# Design review: a minibinder against the Sphingomonas arginine repressor

The target is the arginine repressor from Sphingomonas.

Target sequence: MHKNCMTGARNKRLAALTALLRRHSLTRQDELVTALREAGYEVTQATVSRDLDQLGAIKIRRGGETRYTLPDQLGAARSDDGRLRSLFAEWVRVAEPAANLVVLKTPPGSAHLVGVALDTAPPAAVVGTISGDDTLFIACRSPAEAAALAEEWQGWLRG

Starting binder sequence: PDLKKAKKAREKISELIKYLENKPDSAFNRSFILWLKKLRARLAAIKTDKEYEEAIHQVKSMAEVYAFYAEKNDDPEMEELSKEVYEAAS

Predicted complex (target, then binder):
């Protein structure tokens, strides 16, 4: 087997893999392979496995499946907050404060699943949620808490 | 599109709906049934590879969220059925 091309090409692939892991905590290897291929990288499962090892990614067995996360995300990946962060990264497009509300936007049909996740393990600031088809209103205890929560969630959207 | 996988996912969604219909009535339970019926209909209407990919992705995500809800509310049968939906769509 010939080595991959220039170090620069490998560095770009590793950066893309890092971004995928930061955006989608607790991600399966086959999902990472698919996402990298969609991004234009010619990779096999063996290549991705070696890249994960080089990044220091940690294997976590969850629900009978092996999933990967980065060391600095390990605490979040094992918490209810880590589950919510992964869901937000995937499904939430906008998080905007409005007085004591945080308004979330999702693709059509996806607001419900975000609402269920929030109501299952609500952050302390959240009083309740209303979910439409593509919009959620998240009622917070105060405008200050809404602003802080929106800022935190906006950070999750940036990855 | 993998219509055999979509059919299997629809069958597992129907099993989960049947289980939920036998539970005591609640706003959450009604909402779960409503959205599962919508997803089942979406899977039945697949015509293109793009429609397939989007529907399967939504099914898998909802199954994960429903399994999470079931875990936190000590409903192991709902959790198992939700994981079966995920597996059928995987």
């Amino acid at each position: 087997m010939h080595k991959n091309c220039m170090t620069g090409a490998r560095n770009k692939r590793l950066a893309a893999l890092t971004a995928l892991l930061r955006r989608h905590s607790l991600t399966r290897q086959d999902e990472l392979v698919t996402a990298l291929r969609e991004a234009g990288y010619e990779v096999t499962q063996a290549t991705v496995s070696r890249d994960l090892d080089q990044l220091g990614a940690i294997k976590i067995r969850r629900g009978g499946e092996t999933r990967y996360t980065l060391p600095d995300q390990l605490g979040a990946a094992r918490s209810d907050d880590g589950r919510l962060r992964s869901l937000f990264a995937e499904w939430v497009r906008v998080a905007e404060p409005a007085a004591n509300l945080v308004v979330l936007k999702t693709p059509p049909g996806s607001a419900h699943l975000v609402g269920v996740a929030l109501d299952t393990a609500p952050p302390a600031a959240v009083v309740g949620t209303i979910s439409g088809d593509d919009t959620l209103f998240i009622a917070c205890r105060s405008p200050a808490e809404a602003a802080a929560l929106a800022e935190e969630w906006q950070g999750w959207l940036r990855g | 599109p993998d219509l055999k996988k979509a059919k299997k996912a629809r069958e597992k969604i129907s099993e989960l709906i049947k289980y939920l219909e036998n539970k005591p009535d609640s706003a959450f339970n009604r909402s779960f049934i409503l959205w599962l019926k919508k997803l089942r209909a979406r899977l039945a209407a697949i015509k293109t590879d793009k429609e397939y990919e989007e529907a399967i992705h939504q099914v898998k995500s909802m199954a994960e969220v429903y399994a999470f809800y079931a875990e936190k509310n000590d409903d192991p049968e709902m959790e198992e059925l939700s994981k079966e939906v995920y597996e059928a769509a995987s």

Every structure and every effect on binding described here is a computational prediction, not a measurement.

## Round 1: W35F

W35, on the binder's second helix, rests against target G109 and H112. Modeling suggests that, with W35F, the binder gains affinity for the target.

F35 stays against H112 and trades G109 for target L113, while binder S31 loses its hydrogen bond to H112. The smaller, wholly nonpolar ring probably fits better beside the leucine. This variant becomes the running best.

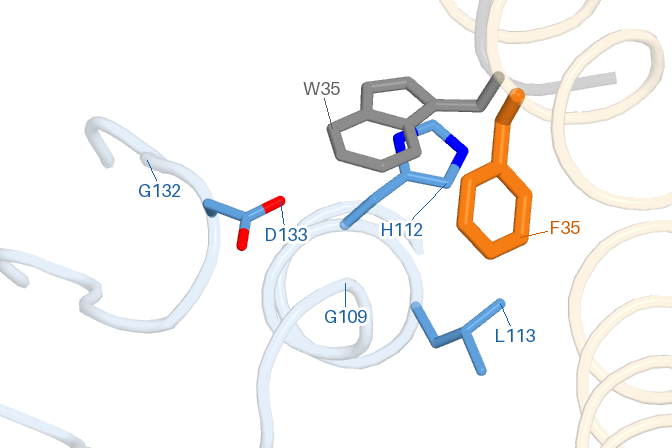
W35F near target G109, H112 and L113, with the old side chain in gray, the new one in orange and target residues in blue. Each close-up shows one of several predicted models, with close polar atoms joined by dashes; only those that persist from model to model count as bonds in the text.

## Round 2: K83L

K83, on the binder's fourth helix, has no lasting contact with the target. In the K83L variant, predicted recognition of the target is better.

The binder shifts position, and L83 lies against target A15, T18 and A19. These small side chains offer methyl groups that plausibly suit leucine better than a charged lysine. K83L joins W35F in the running best.

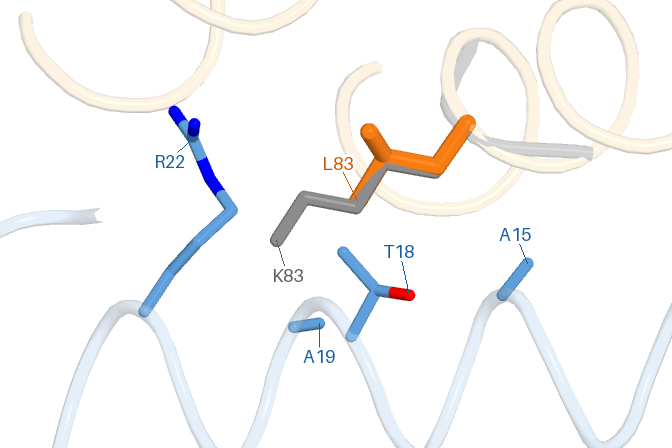
K83L beside target A15, T18 and A19, with the old binder laid onto the new pose.

## Round 3: S31Y

In the running best, S31 on the second helix only grazes target H112. S31Y makes predicted binding much weaker.

Y31 presses against H112, so the added contact does not explain the loss. One possibility is that a bulky, rigid ring crowds a histidine already flanked by binder F35 and Y66. The running best keeps S31.

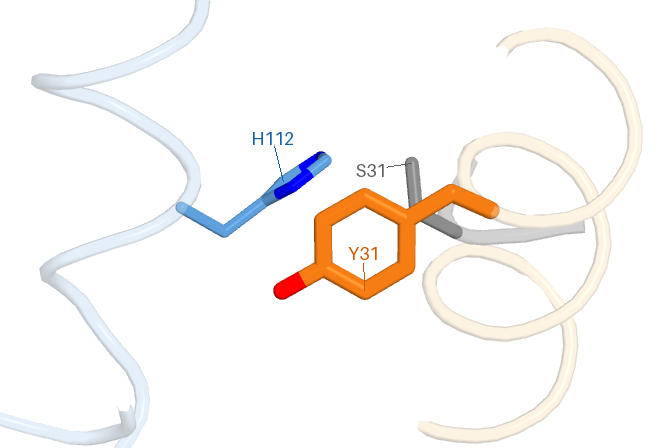
S31Y beside target H112.

## Round 4: Y66T

Y66, on the binder's third helix, lies against target H112 and forms a hydrogen bond with it. Modeling suggests that Y66T costs the binder much of its affinity.

T66 makes no stable contact with the target, and binder F28 moves from target D119 to V116. Threonine also carries a hydroxyl, but it is probably too short to reach the histidine and has no ring to lay against it. Y66 stays.

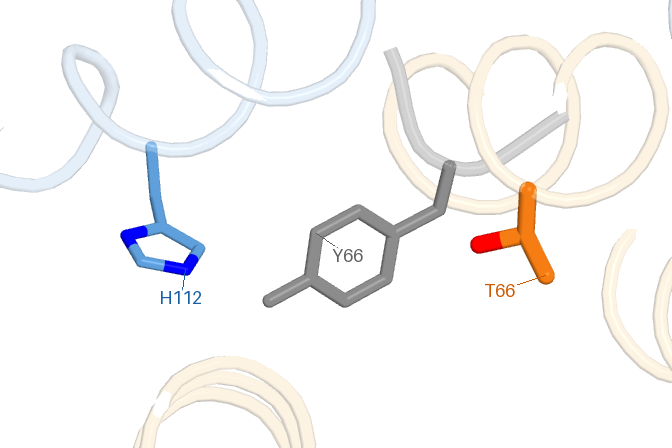
Y66T shown with target H112.

## Round 5: K38Y

K38 sits on the binder's second helix without consistently touching the target. In the K38Y variant, computed recognition of the target is far poorer.

Y38 finds no steady partner either. The binder repositions, so that its L83 meets target G63 and its F68 leaves target A121. Contacts at position 38 do not explain the result, which may be an indirect effect of that movement. The change is dropped.

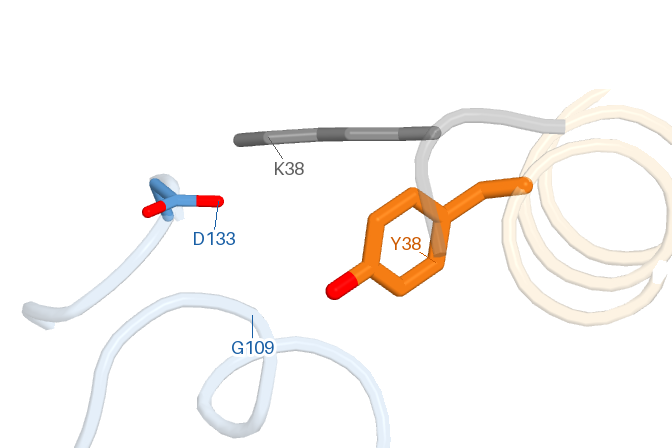
K38Y shown with target G109 and D133.

## Round 6: E79V

E79, on the binder's fourth helix, forms salt bridges with target R22 and R23. E79V makes little difference to predicted binding.

Valine cannot pair with the arginines and has no regular target contact. The pose changes, and binder L83 picks up target L74. That contact may offset the loss, or the salt bridges may be worth little, as is common for charges exposed to water. The running best keeps E79.

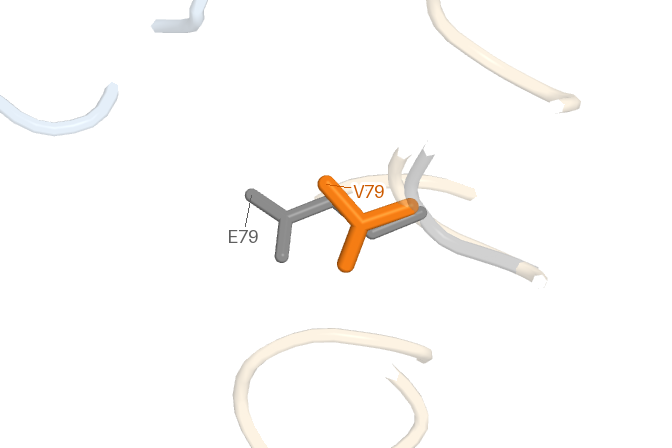
E79V, with the old binder superimposed on the new pose and no target residue close enough to draw.

## Round 7: K4S

K4, near the start of the binder's first helix, brushes target N4. Modeling suggests that the binder retains its affinity with K4S.

The shorter serine has no persistent contact with the target, which implies that the lysine's glancing touch contributes little. The change is not carried forward.

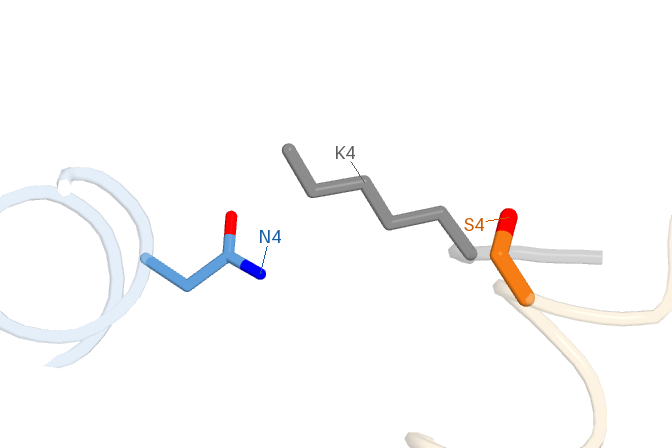
K4S shown with target N4.

## Round 8: F68W

F68, on the binder's third helix, sits among target D80, R83, T120 and A121. In the F68W variant, recognition of the target is predicted to be better.

W68 keeps those neighbors, reaches target L84 and A117, and forms a hydrogen bond with D80. Elsewhere, binder Q58 gains a hydrogen bond to target S110, and binder V65 gives up A117. The indole seems well matched to this mixed site, with a broad face for the nonpolar side chains and an NH for the aspartate. The running best now carries W35F, K83L and F68W.

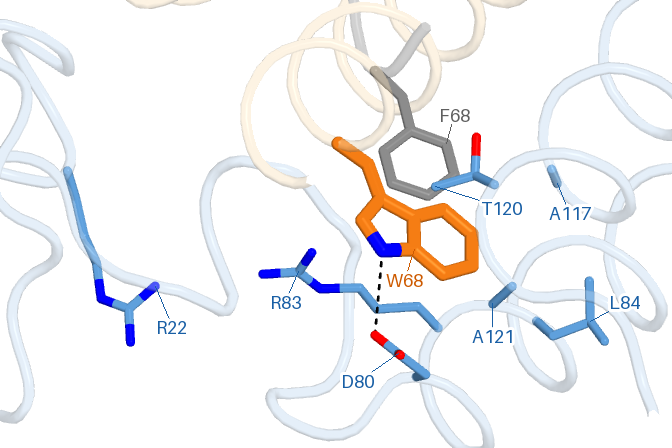
F68W among target D80, R83, L84, A117, T120 and A121.

## Round 9: S31Q

Binder S31, on the second helix, still makes only light contact with target H112. S31Q leaves computed binding about the same.

The binder moves, but Q31 likewise only skims the histidine. Taken with round 3, this suggests that the position accepts a small or flexible polar side chain more readily than a rigid aromatic one. S31 remains in the running best.

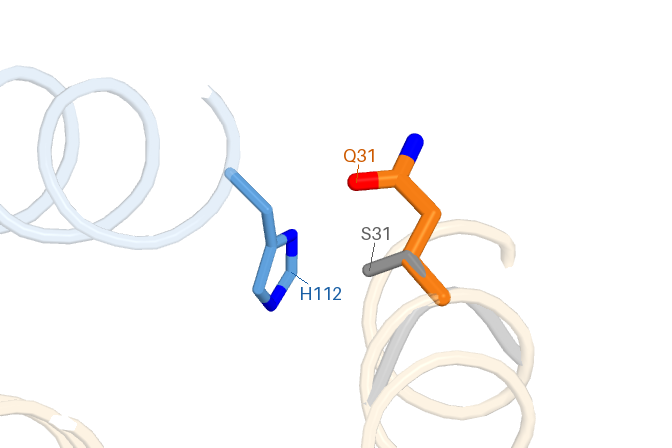
S31Q near target H112, with the old binder overlaid on the new pose.

## Round 10: W68Y

Binder W68 forms a hydrogen bond with target D80 and nestles among that residue, R83, L84, A117, T120 and A121. Modeling suggests that, with W68Y, the binder loses affinity.

Y68 preserves the hydrogen bond to D80, but its packing shrinks to R83 and T120. The bond between binder Q58 and target S110 also goes. Satisfying the aspartate is apparently not enough, and tryptophan's reach across the nonpolar part of the site probably matters. W68 stays.

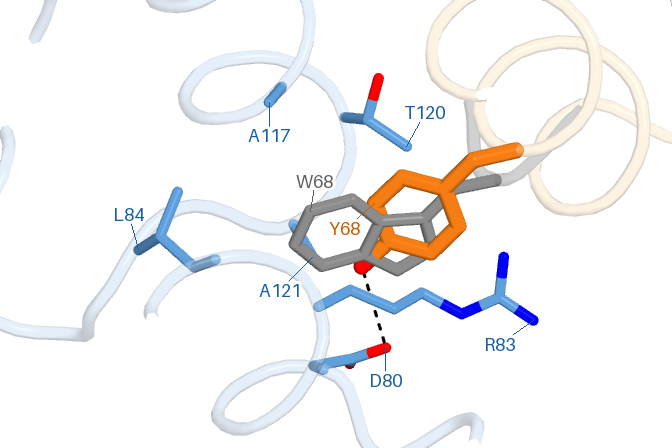
W68Y shown with target D80, R83, L84, A117, T120 and A121.

## Round 11: Y86R

Y86, late in the binder's fourth helix, has no stable partner on the target. In the Y86R variant, predicted recognition is intact.

The binder settles differently, but R86 does not engage the target either. The position probably lies outside the working interface, where exchanging a ring for a positive charge matters little. The running best is unchanged.

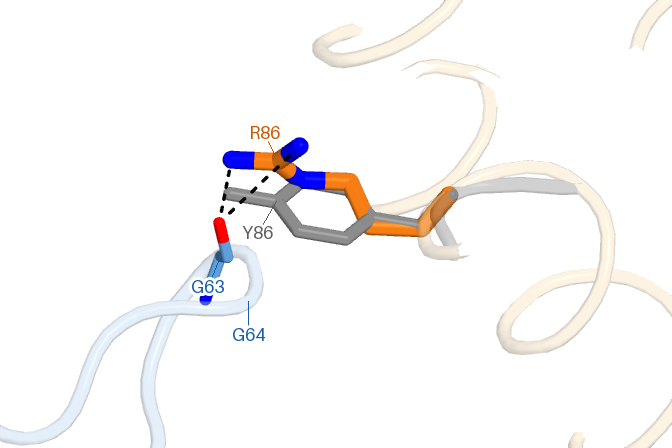
Y86R shown with target G63 and G64, with the old binder laid onto the new pose.

## Round 12: H57Y

H57, on the binder's third helix, leans on target E90 and W91 and forms a hydrogen bond with E90. H57Y is predicted to make binding weaker.

Y57 makes the same kinds of contact with the same residues, so the local contacts offer no clear explanation. Neighboring binder Q58 loses its hydrogen bond to target S110, which may mean that the longer ring disturbs how this part of the helix sits. H57 is retained.

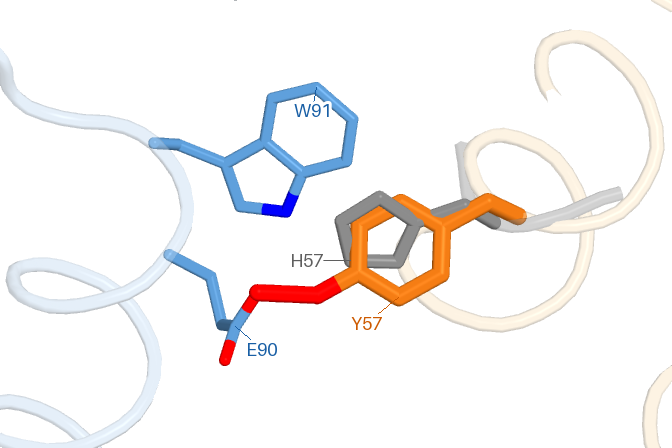
H57Y beside target E90 and W91.

## Round 13: E80D

E80, on the binder's fourth helix, is in marginal contact with R61 on a target strand. Modeling suggests that the binder keeps its affinity with E80D.

The pose alters, and the new aspartate grazes target R62 instead. Both acids only just reach an arginine, so shortening the side chain while keeping its charge probably changes little. The running best keeps E80.

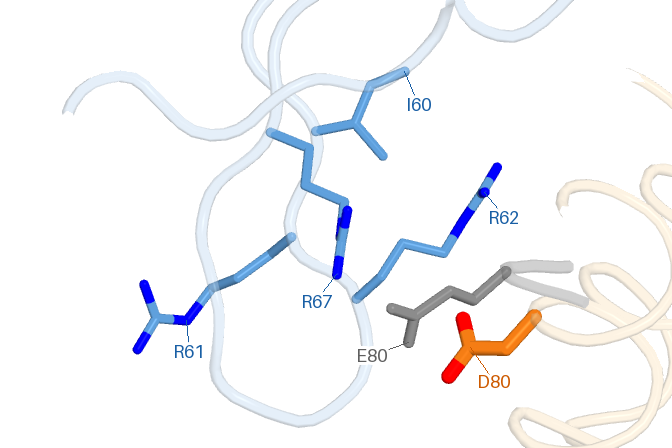
E80D shown with target I60, R61, R62 and R67.

## Round 14: E64K

E64 lies on the binder's third helix and makes no sustained contact with the target. In the E64K variant, modeled recognition is essentially unchanged.

The binder shifts, K64 rests against target L74, and binder Q58 loses its hydrogen bond to target S110. The gain and loss may cancel, or both may be minor. Since reversing the charge has so little effect, the acid appears dispensable here. The change is not adopted.

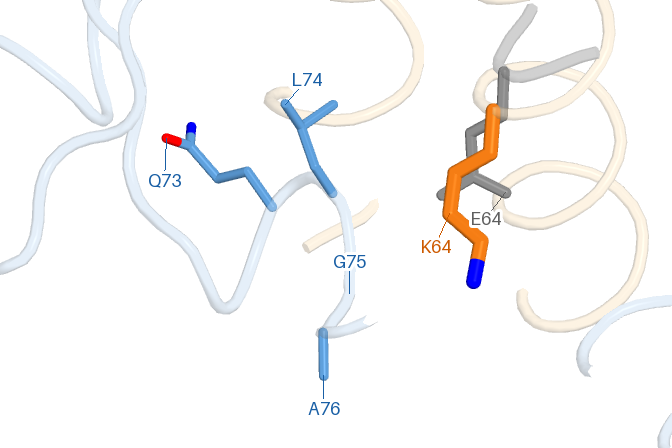
E64K near target Q73, L74, G75 and A76.

## Round 15: W68M

In the running best, W68 spans target D80, R83, L84, A117, T120 and A121, with a hydrogen bond to D80. W68M makes predicted binding far weaker.

M68 touches only R83, the binder moves, and its Q58 no longer bonds to target S110. Methionine is hydrophobic, but it has neither a broad, rigid face nor a side-chain hydrogen bond donor. Lacking both may be why it costs more than tyrosine does. W68 stays.

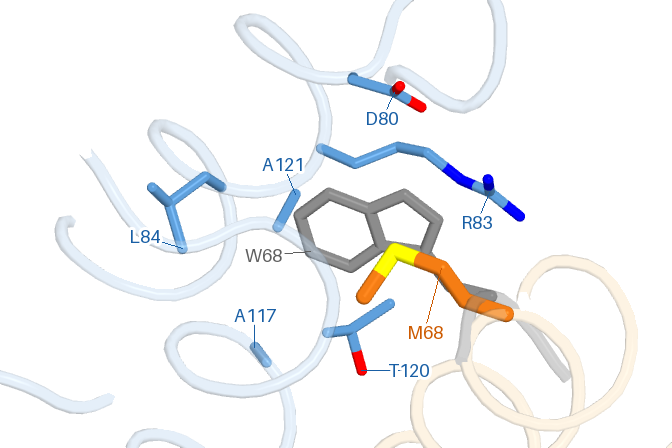
W68M shown with target D80, R83, L84, A117, T120 and A121.

## Round 16: E64Y

Binder E64, on the third helix, remains without a steady target partner. Modeling suggests that affinity holds at about the same level with E64Y.

In a shifted pose, Y64 lies against target L74 and R83, and binder W68 also reaches target L87. As with lysine at this position, new contact brings no clear predicted benefit, perhaps because it is peripheral or is offset by the repositioning. The running best stands.

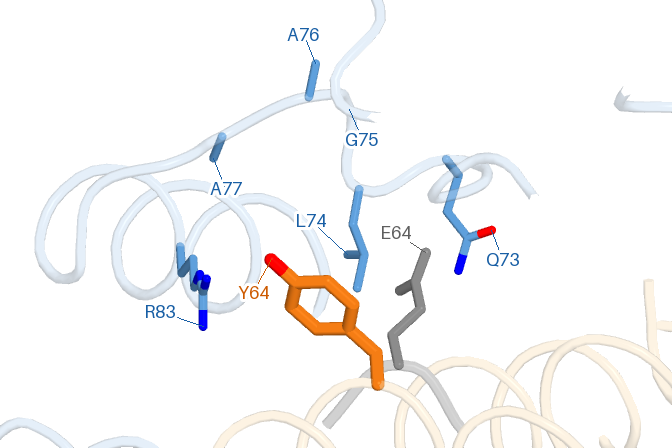
E64Y near target L74, G75, A76 and R83.

## The overall best design

The best design combines W35F, K83L and F68W. It is predicted to bind far better than the starting design, and its interface is modeled with confidence.

Final binder sequence: PDLKKAKKAREKISELIKYLENKPDSAFNRSFILFLKKLRARLAAIKTDKEYEEAIHQVKSMAEVYAWYAEKNDDPEMEELSLEVYEAAS

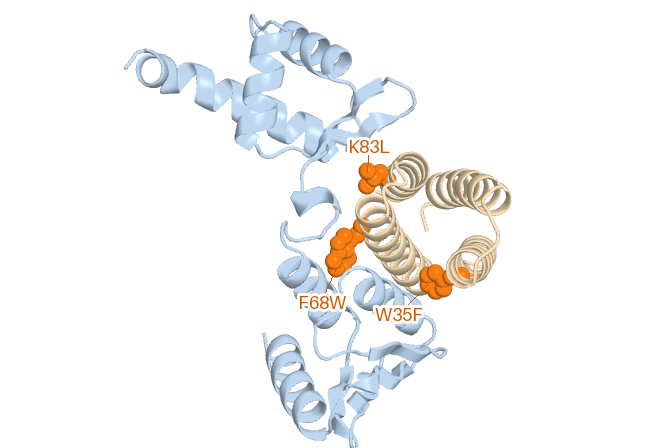
The whole final complex, with the target in pale blue, the binder in pale orange and the side chains that differ from the start as orange spheres.

## What this target wants from a binder

The predictions favor an interface carried by the binder's third helix, with support from its second. The clearest preference is for tryptophan at binder position 68, where it bonds to target D80 and covers R83, L84, A117, T120 and A121. Phenylalanine and tyrosine do less well, and methionine much less well.

Around target H112, L113 and V116, the favored design presents a cluster of aromatic rings. Phenylalanine is preferred to tryptophan at binder position 35, and tyrosine, with its ring and hydrogen bond against H112, is strongly preferred to threonine at 66. Binder F28, F32, M62, V65 and Y69 complete this largely nonpolar surface, though no round varies them.

Polar contacts border that surface. Histidine is favored over tyrosine at binder position 57, against target E90 and W91. Binder Q58 bonds to target S110 and the backbone of G109, and binder S61 to target E90 and W91. Binder E71 and K72 form salt bridges with target R83 and D80, respectively. The case for Q58, S61, E71 and K72 rests on the modeled structure alone.

Leucine is favored over lysine at binder position 83, although it is not among the final interface contacts, so its role is uncertain. The changes tried at binder positions 4, 64, 79, 80 and 86 make little predicted difference, as does glutamine at 31. The predictions argue against tyrosine at binder positions 31, 38 and 57, against giving up the rings at 66 and 68, and against treating an added contact as sufficient evidence of a better design.